User: The target is a STAS domain-containing protein from Seleniivibrio.

Target sequence: MEVKELKNKIKVTFPAESEIFMAEEFLSLFGEISFGGKELEADFSKVTSMDTVFLQIALSLFKTARAEGSKITLKSCEQLDKLTDIYGLPIQDAVGGN

Starting minibinder: SEFEKYKSVSEIFSKRYEKLGLDDLADIYKEALKEVKGMSDEEATKVLQEAFIKVSKILLKKLAQ

In silico complex, binder last:
Amino acid sequence: MEVKELKNKIKVTFPAESEIFMAEEFLSLFGEISFGGKELEADFSKVTSMDTVFLQIALSLFKTARAEGSKITLKSCEQLDKLTDIYGLPIQDAVGGN
Amino acid sequence: SEFEKYKSVSEIFSKRYEKLGLDDLADIYKEALKEVKGMSDEEATKVLQEAFIKVSKILLKKLAQ
Repeated sequence: MEVKELKNKIKVTFPAESEIFMAEEFLSLFGEISFGGKELEADFSKVTSMDTVFLQIALSLFKTARAEGSKITLKSCEQLDKLTDIYGLPIQDAVGGN
Repeated sequence: SEFEKYKSVSEIFSKRYEKLGLDDLADIYKEALKEVKGMSDEEATKVLQEAFIKVSKILLKKLAQ
């Protein structure tokens, strides 16, 4: 899992196994991010497995970024789309995507 | 252990949602953490997993507005 802070963007790349055993490390890095209105690029393209804990981590990230005025760019994956489909809401609606 | 991971992450999210002013979400974790006292690790893990599902559904709706 990687967090890269660029001049105008913060890129978050989710790990292939986005599951609870990685959650505490991700949440620790999360607490250090200040979006400050920078674009959040959330990249799930490497994800091959995802549990509900990491879905909540992702949703919490989007909530924090939006509260700080950030635009969200999502690079989704089947696992994320499948989880949000089960809950009846497309992930694109949750991120306010254009 | 799997239970200890779920317990630790539940405590982190409860505090995070309190700081964000999302007390309804924080309370779901607090109640689950209280309920699992005295349960076996397997039963307690299932209760915490259900709390994560419930919170995720609520948060997804809040994001969709």

Model: All structures and effects here come from computer prediction, not binding measurements.

User: Binder S56, in helix 3, hydrogen-bonds to target Q56. Is S56V beneficial, detrimental or neutral?

Model: Detrimental, by prediction. Valine touches target L55, Q56 and Y87 but cannot make that bond, and its branched shape may fit poorly here.

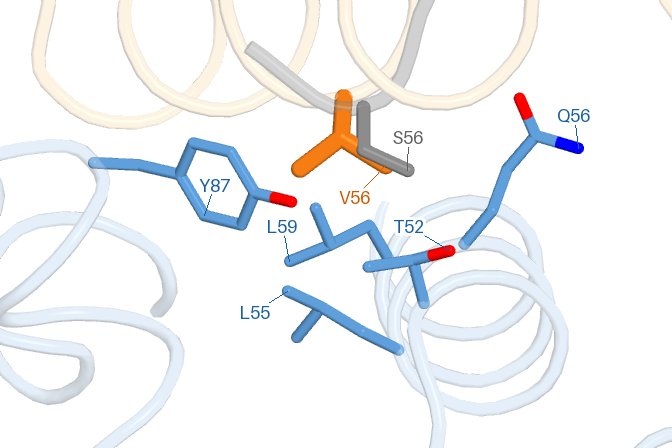
S56V near target L55, Q56 and Y87, with the old side chain gray, the new orange and target residues blue. Dashes in these pictures mark polar contacts in a single prediction; the text counts only contacts that most of the models share.

User: In binder helix 1, F13 contacts target L27, Q56 and I57, while R16 hydrogen-bonds to target S60 and T64. Would binding suffer with F13L/R16Y?

Model: Yes, predicted binding suffers. Leucine reaches only target L27; tyrosine keeps the T64 bond and rests against F30 and S60. Either substitution could be responsible.

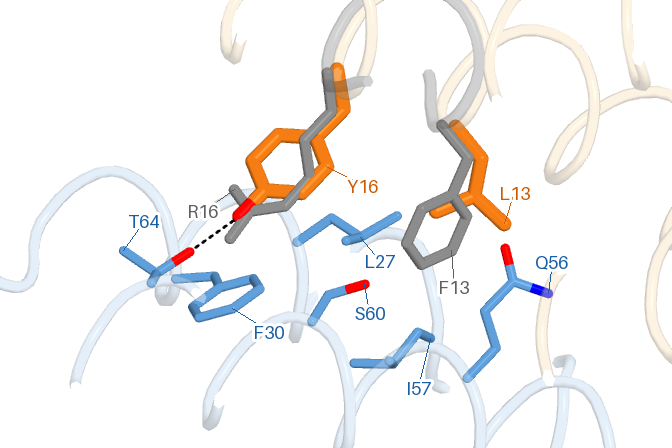
F13L/R16Y with target L27, F30, S60 and T64.

User: Binder F52, in helix 3, lies against target V53 and Q56. How does F52V affect affinity?

Model: Predicted affinity increases, making this mutant the working design. Valine contacts target T52 and V53 and retains a backbone-mediated hydrogen bond with Q56. A compact side chain probably seats better than the ring.

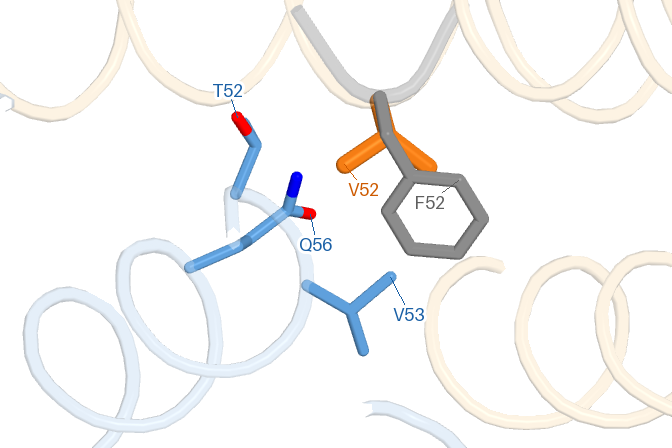
F52V with target T52, V53 and Q56.

User: Binder R16 bonds to target S60 and T64, and binder L59 touches target L59, S60 and K63. How would you label R16S/L59A?

Model: Strongly detrimental in the model, which finds no reliable binding arrangement. Shortening both side chains plausibly removes polar and hydrophobic support together.

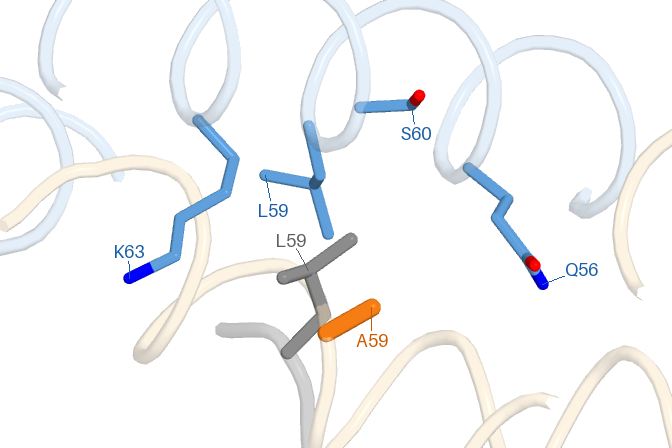
L59A overlaid on the working design's pose, near target L59, S60 and K63.

User: Binder Y6 meets target I20 and V53; binder I53 meets target T52 and Y87. Does Y6W/I53T hurt binding?

Model: Yes, it is expected to. Tryptophan keeps the same partners, while threonine retains only target Y87. Extra bulk or lost hydrophobic surface could explain it.

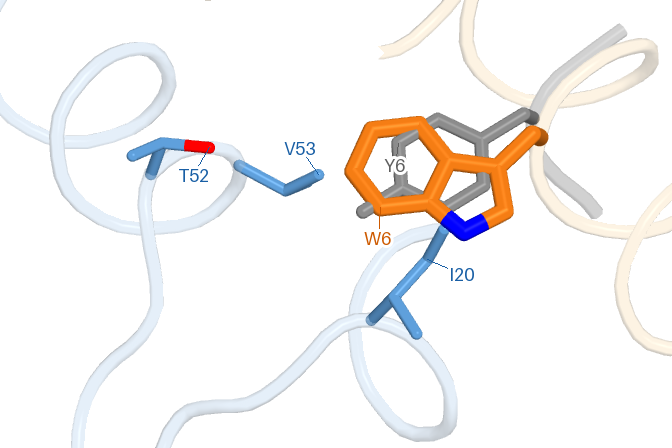
Y6W with target I20, T52 and V53.

User: Binder Y29, in helix 2, hydrogen-bonds to target Q56, and binder V52 contacts target T52 and V53. What does Y29A/V52T do to affinity?

Model: Computed affinity falls sharply. Threonine stays in place, but alanine makes no lasting contact, and binder S56 also loses its bond to target Q56. Disrupted bonding around that glutamine may contribute, as may threonine's polarity.

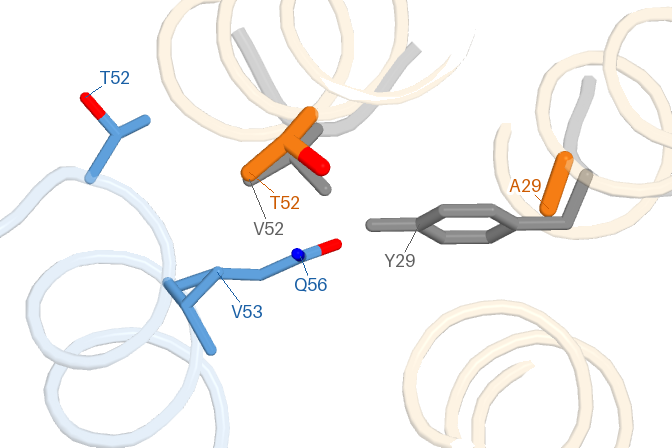
Y29A/V52T with target T52, V53 and Q56.

User: Binder I12 touches target L27, and binder F13 touches target L27, Q56 and I57. Which label fits I12T/F13L?

Model: Beneficial, as predicted, so both substitutions join the working design. Threonine keeps target L27, and leucine touches only Q56. Binder V9 shifts onto target L27 and V53, while binder R16 loses its hydrogen bonds. Smaller residues may let helix 1 resettle, though the contacts don't clearly explain the gain.

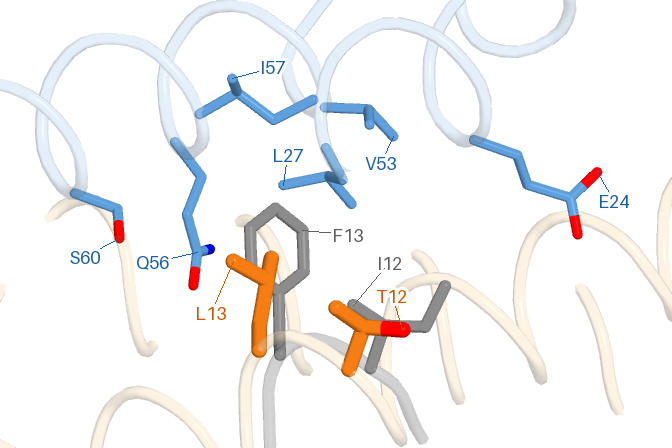
I12T/F13L with target L27, V53, Q56 and I57.

User: Binder Y17 hydrogen-bonds to target Q56 and leans on S60; binder K57 lies along target Y87. Would Y17D/K57L weaken binding?

Model: Yes, greatly, according to the model. Leucine preserves the target Y87 contact, but aspartate holds onto nothing. It is probably too short to replace tyrosine, although leucine may share the blame.

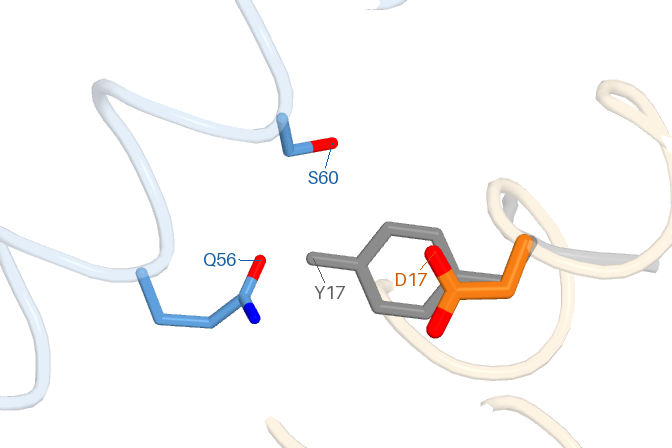
Y17D with target Q56 and S60.

User: In helix 3, binder K57 and K61 contact target Y87 and L89, respectively. Evaluate the effect of K57M/K61R on affinity.

Model: Modelled affinity decreases. Methionine still meets target Y87, while arginine only grazes L89. That looser contact, or the charge lost at binder position 57, might matter.

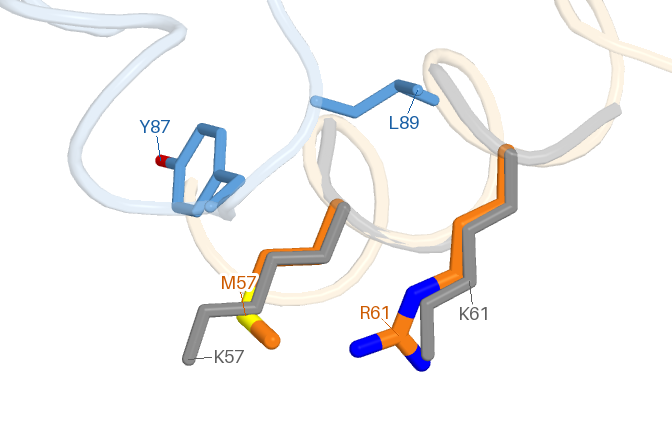
K57M/K61R with target Y87 and L89.

User: Binder Y17 and S56 both hydrogen-bond to target Q56. Is Y17F/S56A beneficial, detrimental or neutral?

Model: The prediction is strongly detrimental. Both replacements lack hydroxyls and merely brush the target. Target Q56 loses these bonding partners together, a likely cause.

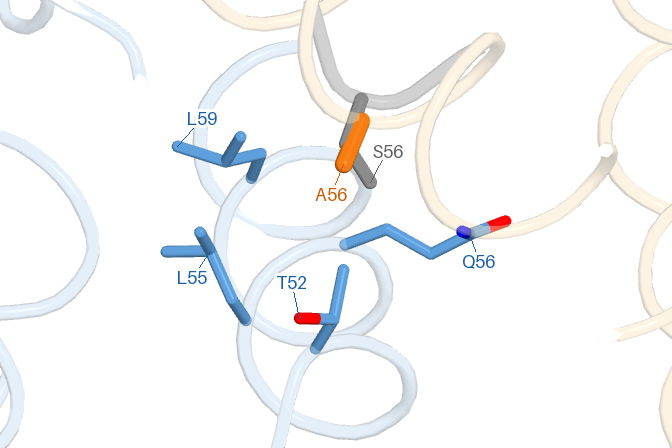
S56A with target T52, L55, Q56 and L59.

User: Binder L13 rests on target Q56, and binder V52 on target T52 and V53. Would binding suffer with L13T/V52L?

Model: Yes, predicted binding suffers badly, with no dependable placement of the binder. Threonine may underfill its site, or leucine may crowd the spot where valine outperforms phenylalanine.

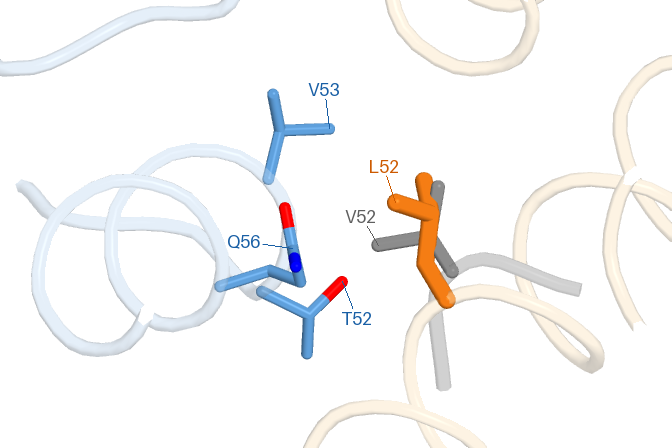
V52L with target T52, V53 and Q56.

User: Binder R16 now lies against target F30. How does R16Y alone affect affinity?

Model: Expected affinity drops steeply. Tyrosine contacts target L27 and S60 and hydrogen-bonds to T64, but binder V9 slips off target L27 and V53. The rigid ring seems to displace helix 1, so it may also be the liability in F13L/R16Y.

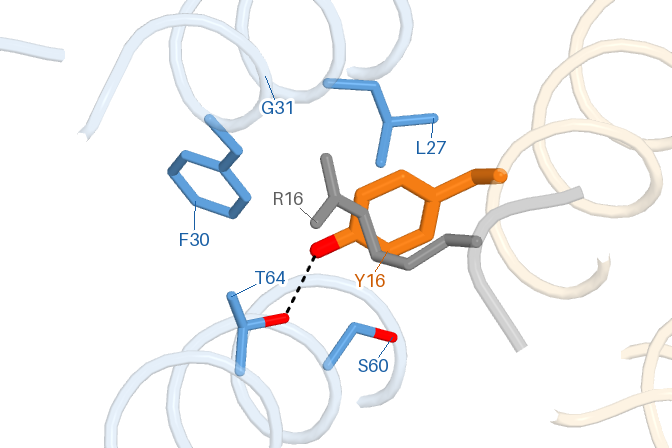
R16Y with target L27, F30, S60 and T64.

User: Binder L20, in helix 1, skims target K63, T64 and A67; binder Y29 hydrogen-bonds to target Q56. What label does L20F/Y29M get?

Model: Strongly detrimental, by prediction, and no credible complex emerges. Phenylalanine may be too bulky, or losing tyrosine may unsettle the binder's fold or its hold on target Q56.

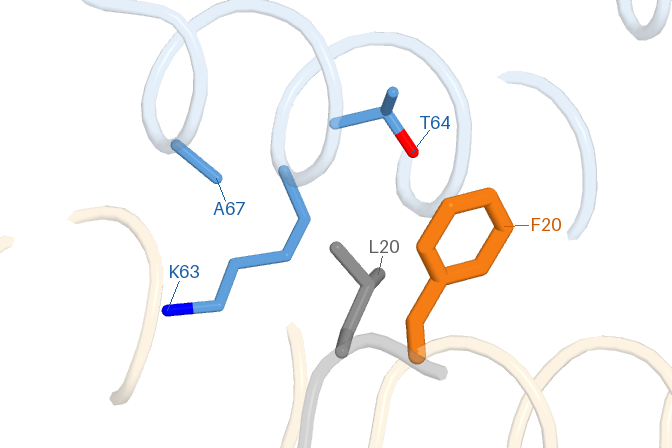
L20F with target K63, T64 and A67.

User: Binder Y6 contacts target I20 and V53, while binder L63, in helix 3, nestles among target L59, F62, K63 and A94. Does Y6F/L63F harm binding?

Model: Yes, the computed loss is large. Both phenylalanines keep those partners, and binder L59 loses target K63. The contacts hardly explain so large a drop.

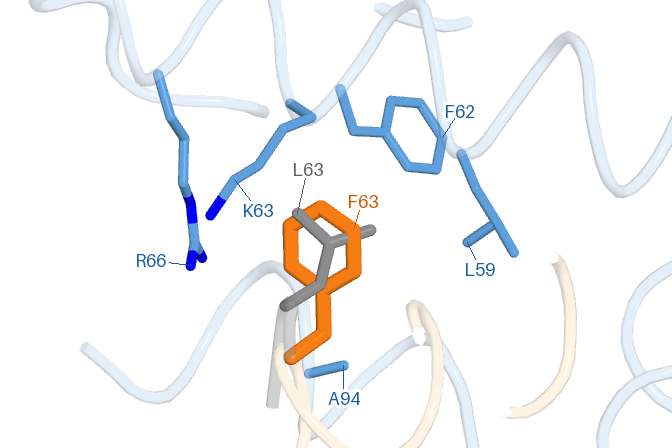
L63F with target L59, F62, K63 and A94.

User: Binder T12 touches target L27, and binder L13 touches target Q56. What happens to affinity with T12H/L13N?

Model: Predicted affinity plunges, and the binder's position becomes uncertain. Bulkier histidine and polar asparagine may fit poorly around the hydrophobic target L27.

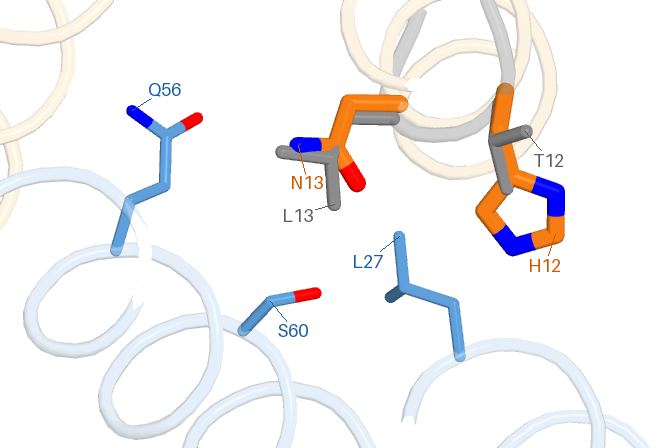
T12H/L13N overlaid on the working design's pose, near target L27, Q56 and S60.

User: Binder V9 sits on target L27 and V53, and binder S56 bonds to target Q56. Choose a label for V9I/S56A.

Model: Roughly neutral in the model, so the working design stays. Isoleucine moves to target I20, A23 and E24, alanine makes only glancing contact, and binder R16 gains hydrogen bonds to target S60 and the G31 backbone. Either these changes compensate, or the serine's bond is dispensable while binder Y17 remains.

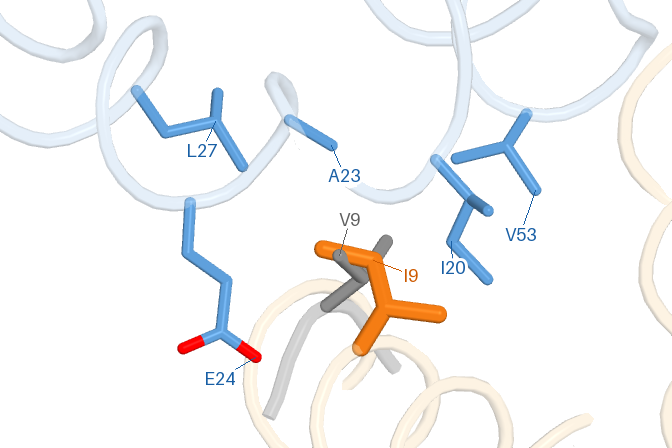
V9I with target I20, A23, E24, L27 and V53.

User: Binder E4, in helix 1, has no persistent target contact; binder L22, in a loop, touches target K63. Would binding suffer with E4R/L22D?

Model: No, predicted binding improves, and both substitutions are kept. Aspartate forms a salt bridge with target K63, and binder L20 settles against that lysine, though binder Y29 loses its bond to target Q56. Arginine makes no lasting contact, so charge pairing is the likelier explanation, but neither substitution is tested alone.

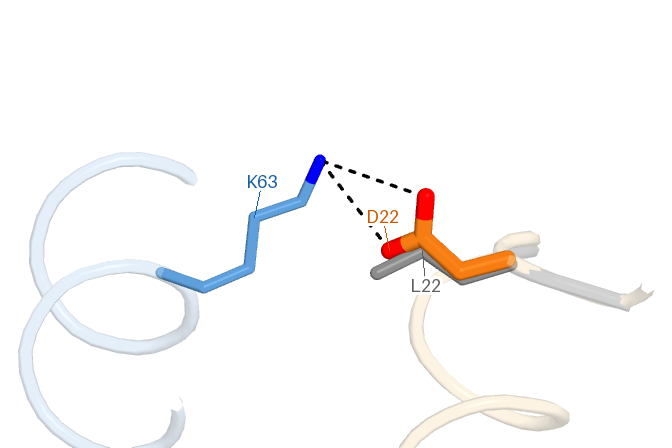
L22D with target K63.

User: Which design is best overall, and what does this target want?

Model: The best carries E4R/I12T/F13L/L22D/F52V and is predicted to bind far better than the start, with a confidently modelled interface.

Final sequence: SEFRKYKSVSETLSKRYEKLGDDDLADIYKEALKEVKGMSDEEATKVLQEAVIKVSKILLKKLAQ

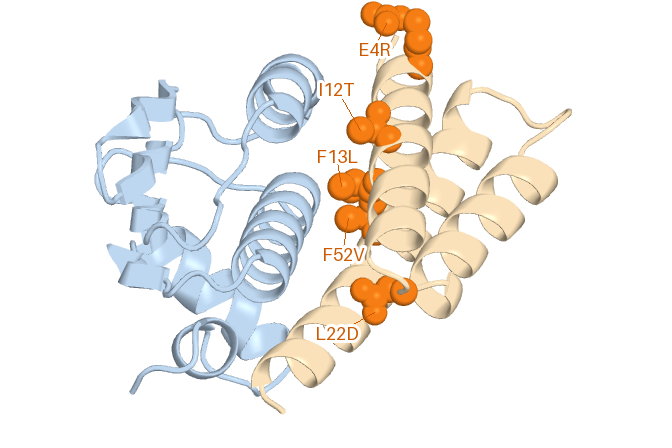
The whole final complex, target pale blue and binder pale orange, with side chains that differ from the start as orange spheres.

The predictions favor polar partners for target Q56, notably binder Y17 and S56, with compact V52 alongside. In binder helix 1, they favor Y6 against target I20 and V53, modestly sized residues at 9, 12 and 13 near target L27 and Q56, and flexible R16 beside target F30. In helix 3, the best design keeps leucines at 59, 60 and 63 against the patch around target L59, with binder I53 and K57 on target Y87 and binder K61 on target L89. An acidic residue at binder position 22 appears to suit target K63.

The clearest things to avoid, each tested alone, are tyrosine at binder position 16, valine at 56 and phenylalanine at 52. Paired substitutions also caution, less specifically, against replacing binder Y17 or Y29, shrinking L59, making L13 polar, or putting aromatic rings at 20 or 63.